Biochemist: The target is COX assembly mitochondrial protein: MATETPSRPASLRNPMPLSAAQESEVKQLYYKRVRGLCAPEIKAFAECAVNRTVTATWICRTQRLAMNACMVAHAKPEEEDRAREEWFATHEERKRVRQEELAKVEERRAEVIRLMREDEKRPR

The starting minibinder is: QDYFENIMKLAISFMEEVFDYIVEEQGLSDKKSKKLKKFFSHLLPKMFPELLEMYKKEEEKEEEKKKQ

In silico complex, binder last:
């Protein structure tokens, strides 16, 4: 029987080994989360820049600096941990959807292989 | 080091969202799209030093809080 120590943080204390692909998924979710937290600042800069391409760096500096400040405020391990928690919370649904997509791909690959074998057997 | 890579990739991700917003709002032609890409090529190098300086100030604030 496993003995549990009650003082450990739940999601961080039990990090299952993730593949490189899974770690990349967590990172993309982390970037998405930070963008979501800074969406107003990103939109404000984009609206300022929309017709000012070359000059936007200078003219939109207030919006740029606000966007940068928001990014720095949320570019923290706590937000990466939240992204990992969200990844685990949604993992089973994403796994199910991915397995369905892979089954479709495998069916298509099998069909292509079958058609190739029929073509190779064709009489000249 | 990990922080530098983190901020660099976040900045790129933010700029991709800004680009997508502008494209969606304006329906950019090929000519305007090239001008926008040129703008971002000048913007990103300017942002990285700004972001690194902001991070350094944030670390200093965190260290001051720990001393209290």
């Amino acid at each position: 029987m496993a003995t549990e120590t009650p003082s450990r943080p739940a999601s961080l204390r039990n990090p299952m080994p993730l593949s490189a692909a899974q770690e990349s998924e967590v990172k993309q979710l982390y970037y998405k989360r930070v963008r979501g937290l800074c969406a107003p600042e990103i939109k404000a800069f984009a609206e300022c820049a929309v017709n000012r391409t070359v000059t936007a760096t200078w003219i939109c500096r207030t919006q740029r600096l606000a966007m940068n400040a928001c990014m720095v405020a949320h570019a923290k391990p706590e937000e990466e941990d939240r992204a990992r928690e969200e990844w685990f919370a949604t993992h089973e649904e994403r796994k199910r959807v991915r397995q369905e997509e892979l089954a479709k791909v495998e069916e298509r690959r099998a069909e292509v292989i079958r058609l190739m074998r029929e073509d190779e057997k064709r009489p000249r | 080091q990990d922080y530098f890579e983190n901020i660099m990739k976040l900045a790129i991700s933010f700029m991709e969202e800004v680009f997508d917003y502008i494209v969606e709002e304006q329906g950019l032609s090929d000519k305007k799209s090239k001008k926008l890409k040129k703008f971002f090529s000048h913007l990103l190098p300017k942002m990285f030093p700004e972001l690194l300086e902001m991070y350094k100030k944030e670390e200093e604030k965190e260290e001051e809080k720990k001393k209290q």

Structural biologist: All structures and outcomes here come from computation, not experiment.

Biochemist: The binder's Ile22, in helix 1, touches target Val50. Tighter or looser binding after I22L?

Structural biologist: Neither, really, in the prediction, so the starting design remains the incumbent. Leucine also reaches Val50, probably an equivalent hydrophobic contact.

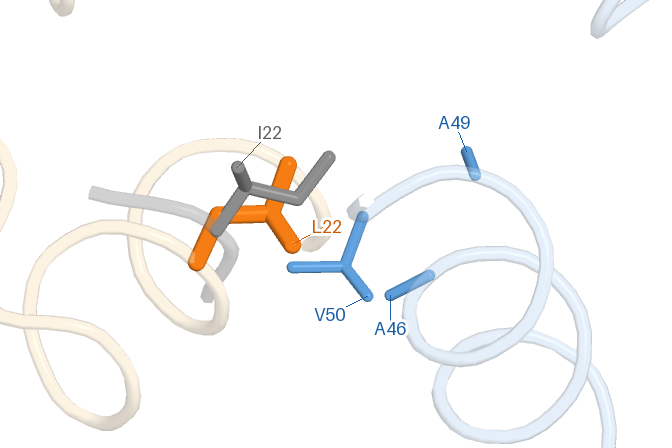
I22L near target Ala46, Ala49 and Val50, with the old side chain gray, the new orange and target residues blue. Only one of the repeated predictions is pictured each time, with dashes for its possible hydrogen bonds; some don't hold up in repeat predictions, and the text doesn't count them.

Biochemist: Binder Phe14 sits among target Val34, Arg35, Cys38, Ile42, Met67 and Met71. On helix 2, Glu50 pairs with target Arg64, and Leu51 meets Asn68 and Met71. Is combining F14Y, E50K and L51Y deleterious?

Structural biologist: Yes, severely, by prediction, and no reliable pose emerges. A buried hydroxyl or a lysine facing Arg64 could be responsible, but neither is isolated.

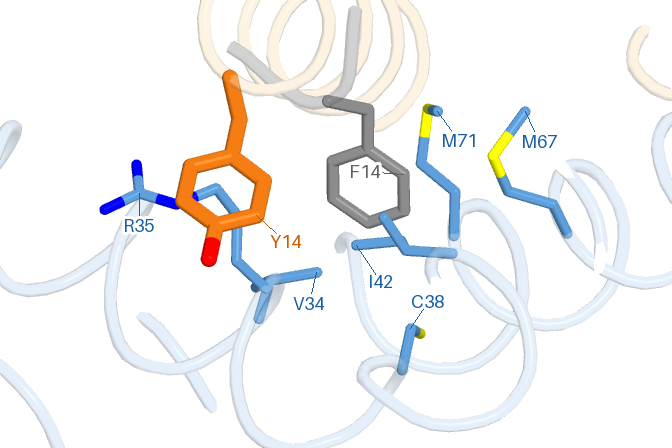
F14Y overlaid on the earlier pose, among target Val34, Ile42, Met67 and Met71.

Biochemist: Binder Met15 rests against target Met67. Does M15N leave binding unchanged?

Structural biologist: No, predicted binding goes down. Asparagine makes no lasting contact, probably being too short and polar for this hydrophobic patch.

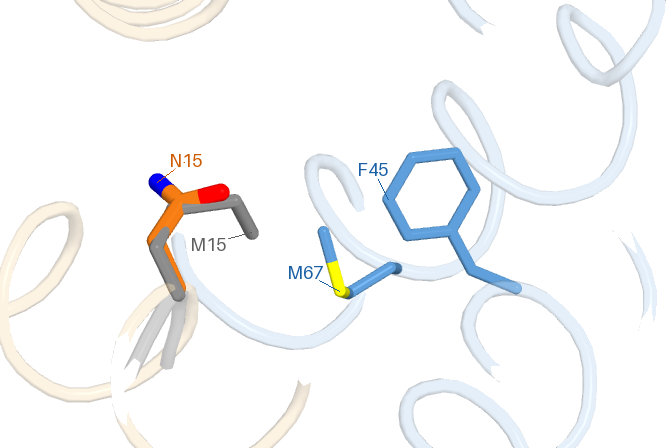
M15N beside target Phe45 and Met67.

Biochemist: Binder Glu25 has no stable target partner. Is binding gained or reduced with E25K?

Structural biologist: Neither; it's modelled as unchanged. Lysine only grazes target Val50, so charge seems unimportant here.

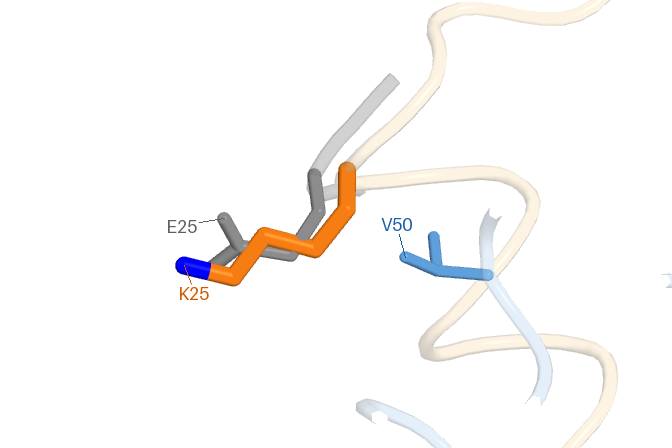
E25K near target Val50.

Biochemist: Binder Phe39, in helix 2, contacts target Phe45, Thr53 and Ala56. How does F39I affect affinity?

Structural biologist: There's no discernible effect on computed affinity. Isoleucine retains only Thr53, suggesting the ring's wider reach is dispensable.

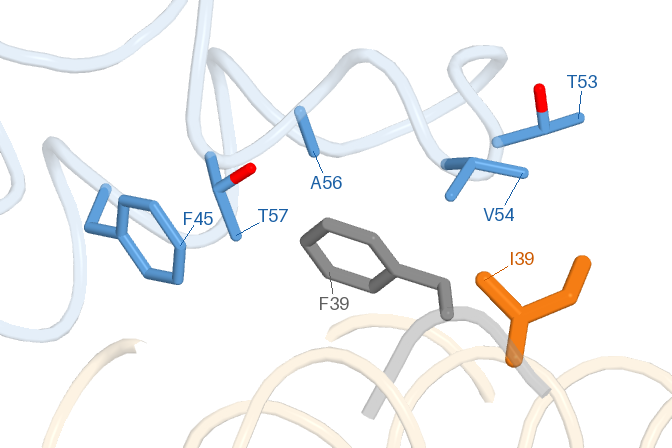
F39I with target Phe45, Thr53 and Ala56.

Biochemist: Binder Leu10 nestles among target Tyr30, Tyr31, Val34, Met71 and Ala75, while Glu17 and Glu62 form salt bridges to target Arg35 and Lys76, respectively. Would a variant with L10I, E17D and E62L beat the incumbent?

Structural biologist: Probably not; it's predicted to fall short. Ile10 keeps the same neighbours, Asp17 holds its bridge but loses target Ile42, and Leu62 loses Lys76. Altered packing may be the cost, though no single mutation can be blamed.

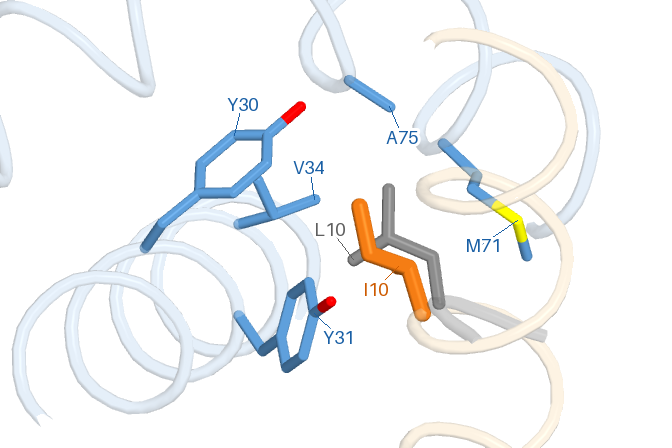
L10I among target Tyr30, Tyr31, Val34 and Met71.

Biochemist: Binder Asp2 lies in a loop, without lasting target contact. Tighter or looser after D2N?

Structural biologist: Neither, as modelled. Asparagine also stays out of contact, which likely explains it.

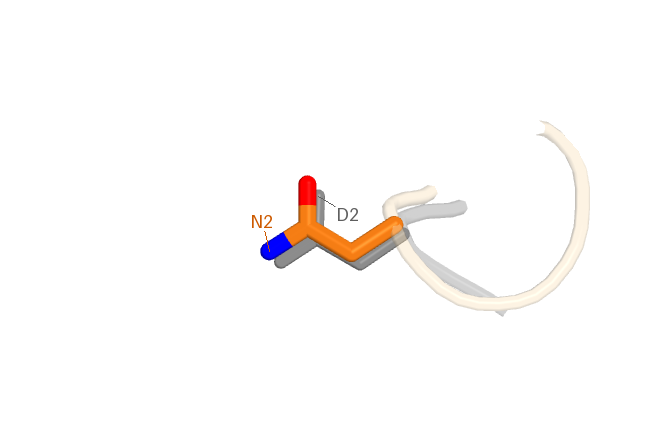
D2N, with no target residue close enough to show.

Biochemist: Binder Val18 touches target Phe45 and Ala46, while Glu50 and Glu62 pair with target Arg64 and Lys76. Is combining V18E, E50D and E62M deleterious?

Structural biologist: No, it's predicted to be neutral. The pose shifts, with Glu18 bridging to target Arg35, Asp50 keeping Arg64, and Met62 losing Lys76. Binder Tyr3 gains contacts too, so gains may offset losses.

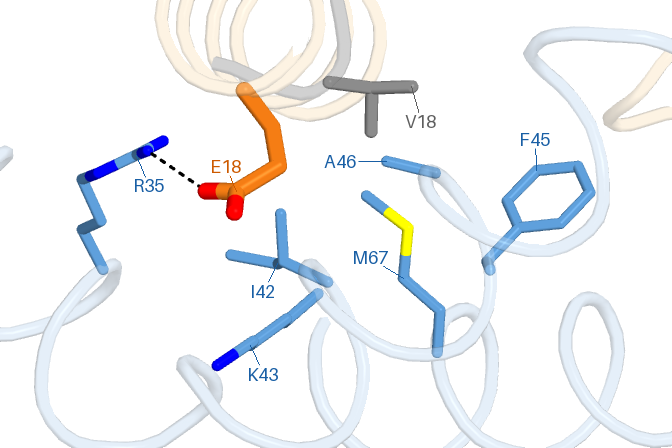
V18E near target Arg35, Ile42, Phe45 and Ala46.

Biochemist: Binder Glu17 pairs with target Arg35 and touches Ile42. Does E17W leave binding unchanged?

Structural biologist: Yes, computed binding is about the same. Tryptophan lies against target Arg35, Ala39 and Ile42, perhaps making up for the salt bridge through packing.

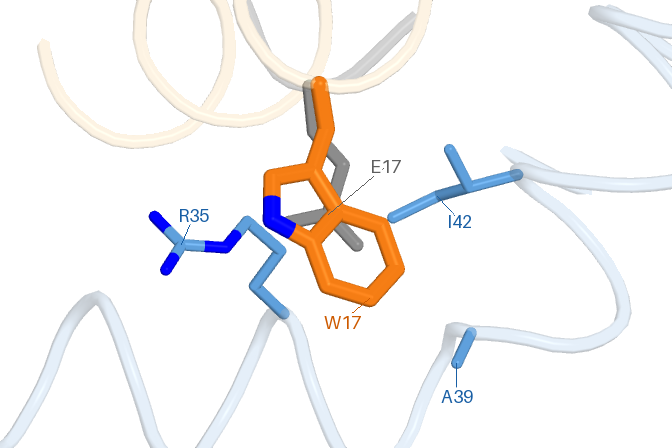
E17W beside target Arg35, Ala39 and Ile42.

Biochemist: Is binding gained or reduced with L10F, replacing the binder leucine among target Tyr30, Tyr31, Val34, Met71 and Ala75?

Structural biologist: Reduced, the prediction says. The ring has the same neighbours, so those contacts don't explain it. Leucine's shape may simply fit better.

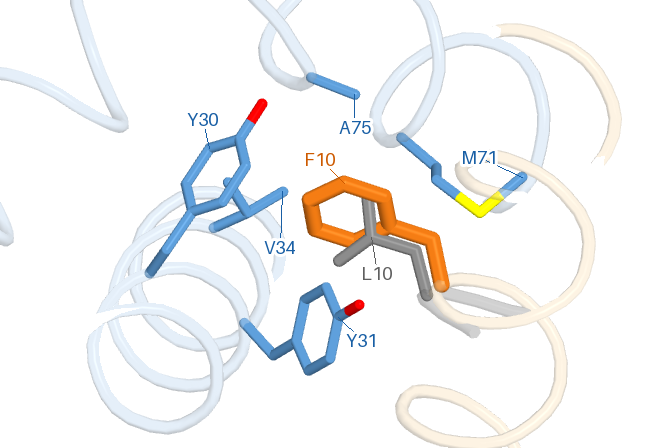
L10F among target Tyr30, Tyr31, Val34 and Met71.

Biochemist: Binder Tyr21 lies across target Lys43, Ala46 and Glu47, hydrogen-bonding to the last. What does Y21F do to affinity?

Structural biologist: Nothing discernible in the model. Phenylalanine preserves the packing without the hydrogen bond, so the hydroxyl appears expendable.

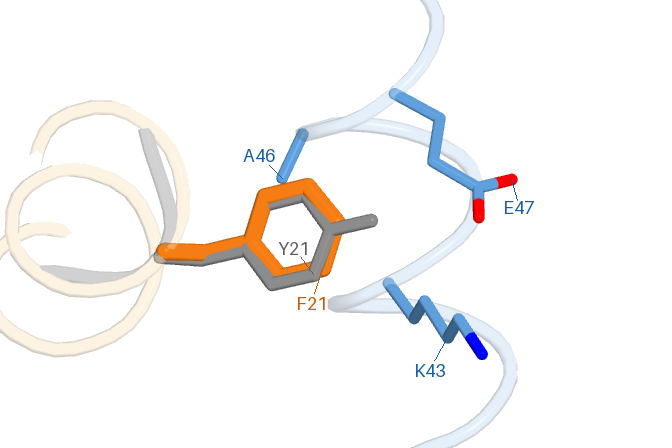
Y21F beside target Lys43, Ala46 and Glu47.

Biochemist: Binder Asn6 hydrogen-bonds to target Tyr30, Ser13 to target Arg35, and Gln26 to target Asn51 and the Val50 backbone. If built, would a variant with N6D, S13Q and Q26M beat the incumbent?

Structural biologist: Most likely, yes; it's predicted to bind better and becomes the incumbent. Asp6 forms a salt bridge with target Lys27 and hydrogen bonds with Tyr30 and Tyr31, despite the like charge of nearby Glu80. Gln13 keeps Arg35 and adds Tyr31, while Met26 touches Val50 without the hydrogen bonds. The richer polar network may help, but the credit can't be divided.

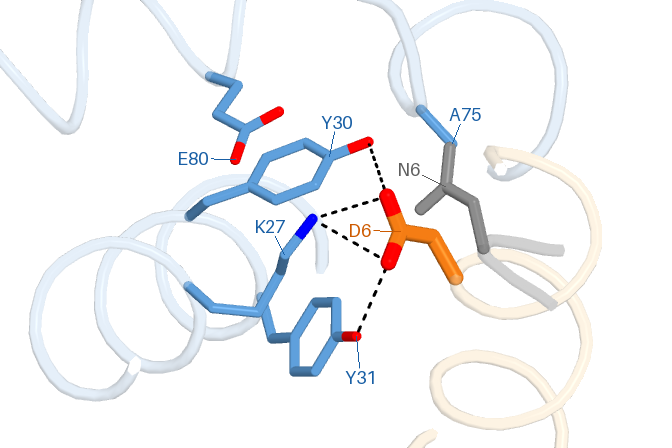
N6D near target Lys27, Tyr30, Tyr31 and Glu80.

Biochemist: Binder Phe14 still contacts target Val34, Arg35, Cys38, Ile42, Met67 and Met71. Tighter or looser after F14I?

Structural biologist: Looser, by prediction. Isoleucine loses Val34 and Cys38, probably leaving the pocket underfilled.

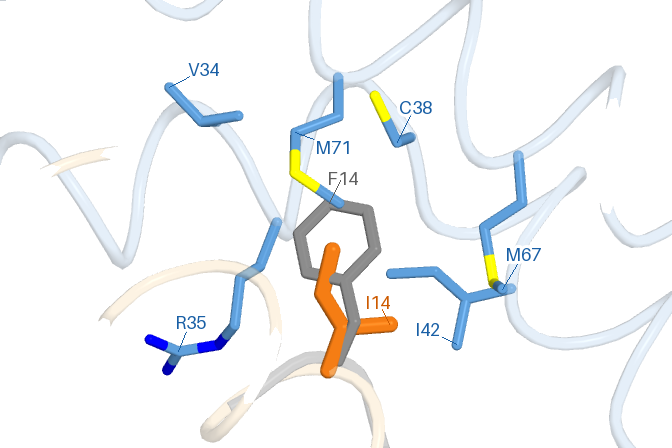
F14I among target Val34, Cys38, Ile42 and Met71.

Biochemist: Binder Phe14 occupies that pocket, Tyr21 now also touches target Val50, and Glu50 engages target Arg64 and Asn68. Is combining F14W, Y21M and E50Y deleterious?

Structural biologist: Yes, predicted binding is far worse, with no dependable pose to inspect. An overfilled pocket or a lost salt bridge is plausible, but the causes are entangled.

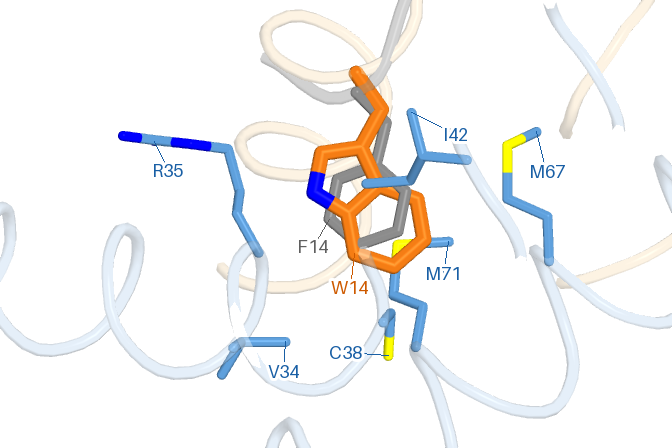
F14W with target Val34, Ile42, Met67 and Met71.

Biochemist: Binder Phe48, in helix 2, has no persistent target contact. Does F48E leave binding unchanged?

Structural biologist: No, predicted binding goes up, making this the incumbent. Glutamate doesn't engage the target either, so contacts don't explain the gain. It might suit the binder's own helix better.

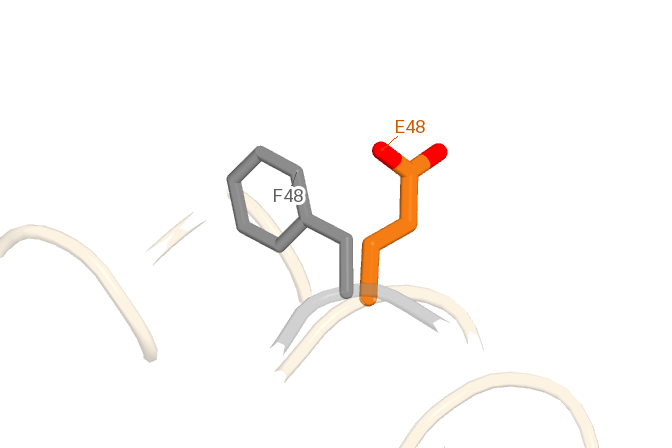
F48E, with no target residue close enough to show.

Biochemist: Binder Tyr21 now covers target Ala46, Glu47 and Val50. Is binding gained or reduced with Y21V?

Structural biologist: Reduced, as computed. Valine reaches only Ala46. Since phenylalanine is tolerated, the ring's breadth probably matters.

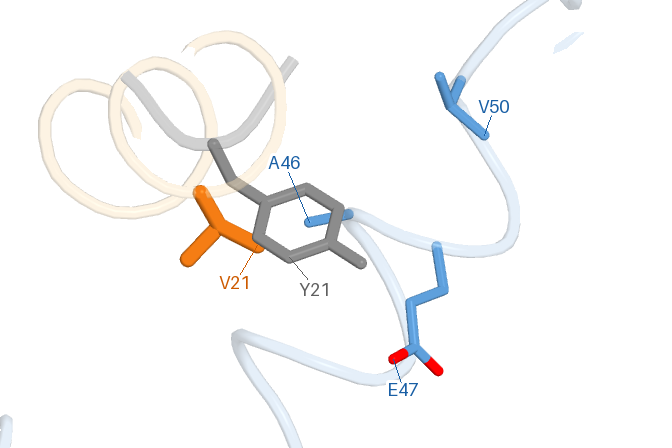
Y21V beside target Ala46, Glu47 and Val50.

Biochemist: Binder Lys9 leans on target Tyr31. How does K9V affect affinity?

Structural biologist: No discernible effect is predicted, so lysine stays. Valine also touches Tyr31, suggesting the charge isn't needed.

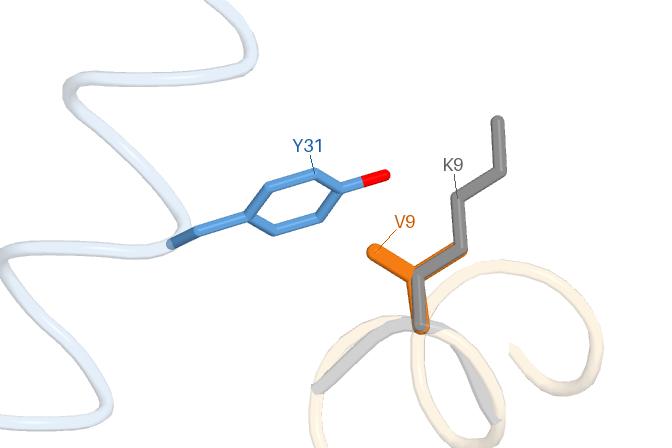
K9V beside target Tyr31.

Biochemist: Which design is best overall?

Structural biologist: The one carrying N6D, S13Q, Q26M and F48E, predicted to bind far better than the start: QDYFEDIMKLAIQFMEEVFDYIVEEMGLSDKKSKKLKKFFSHLLPKMEPELLEMYKKEEEKEEEKKKQ

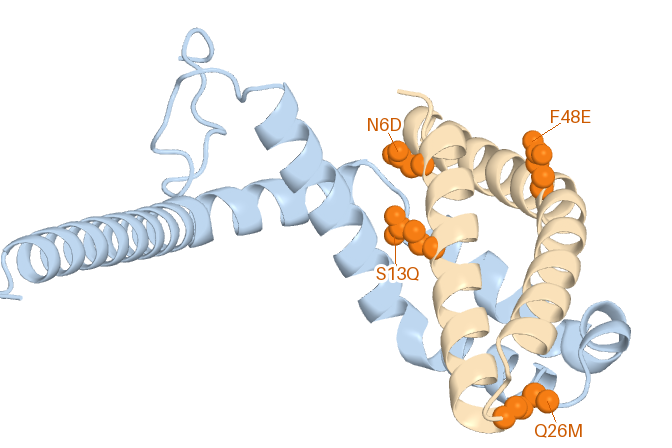
The final complex, with the target pale blue, the binder pale orange and mutated side chains as orange spheres.

Biochemist: What does this target want from a binder?

Structural biologist: The predictions favor a closely fitted hydrophobic face on helix 1: binder Leu10 against target Tyr31, Val34 and Met71, Phe14 in the pocket around target Cys38, and Met15 against target Phe45 and Met67. Binder position 21 prefers an aromatic ring, with or without a hydroxyl.

Around that core they favor binder Asp6, Gln13 and Met26 as a set, facing target Lys27, Arg35 and Val50, plus Glu48 outside the interface. An acid at binder position 50, opposite target Arg64, seems prudent, although it is never varied alone. Binder positions 2, 9, 17, 22, 25 and 39 each tolerate a substitution.

The predictions argue against phenylalanine at 10, smaller side chains at 14 or 21, a short polar one at 15, and combinations that enlarge Phe14 while removing the acid at 50.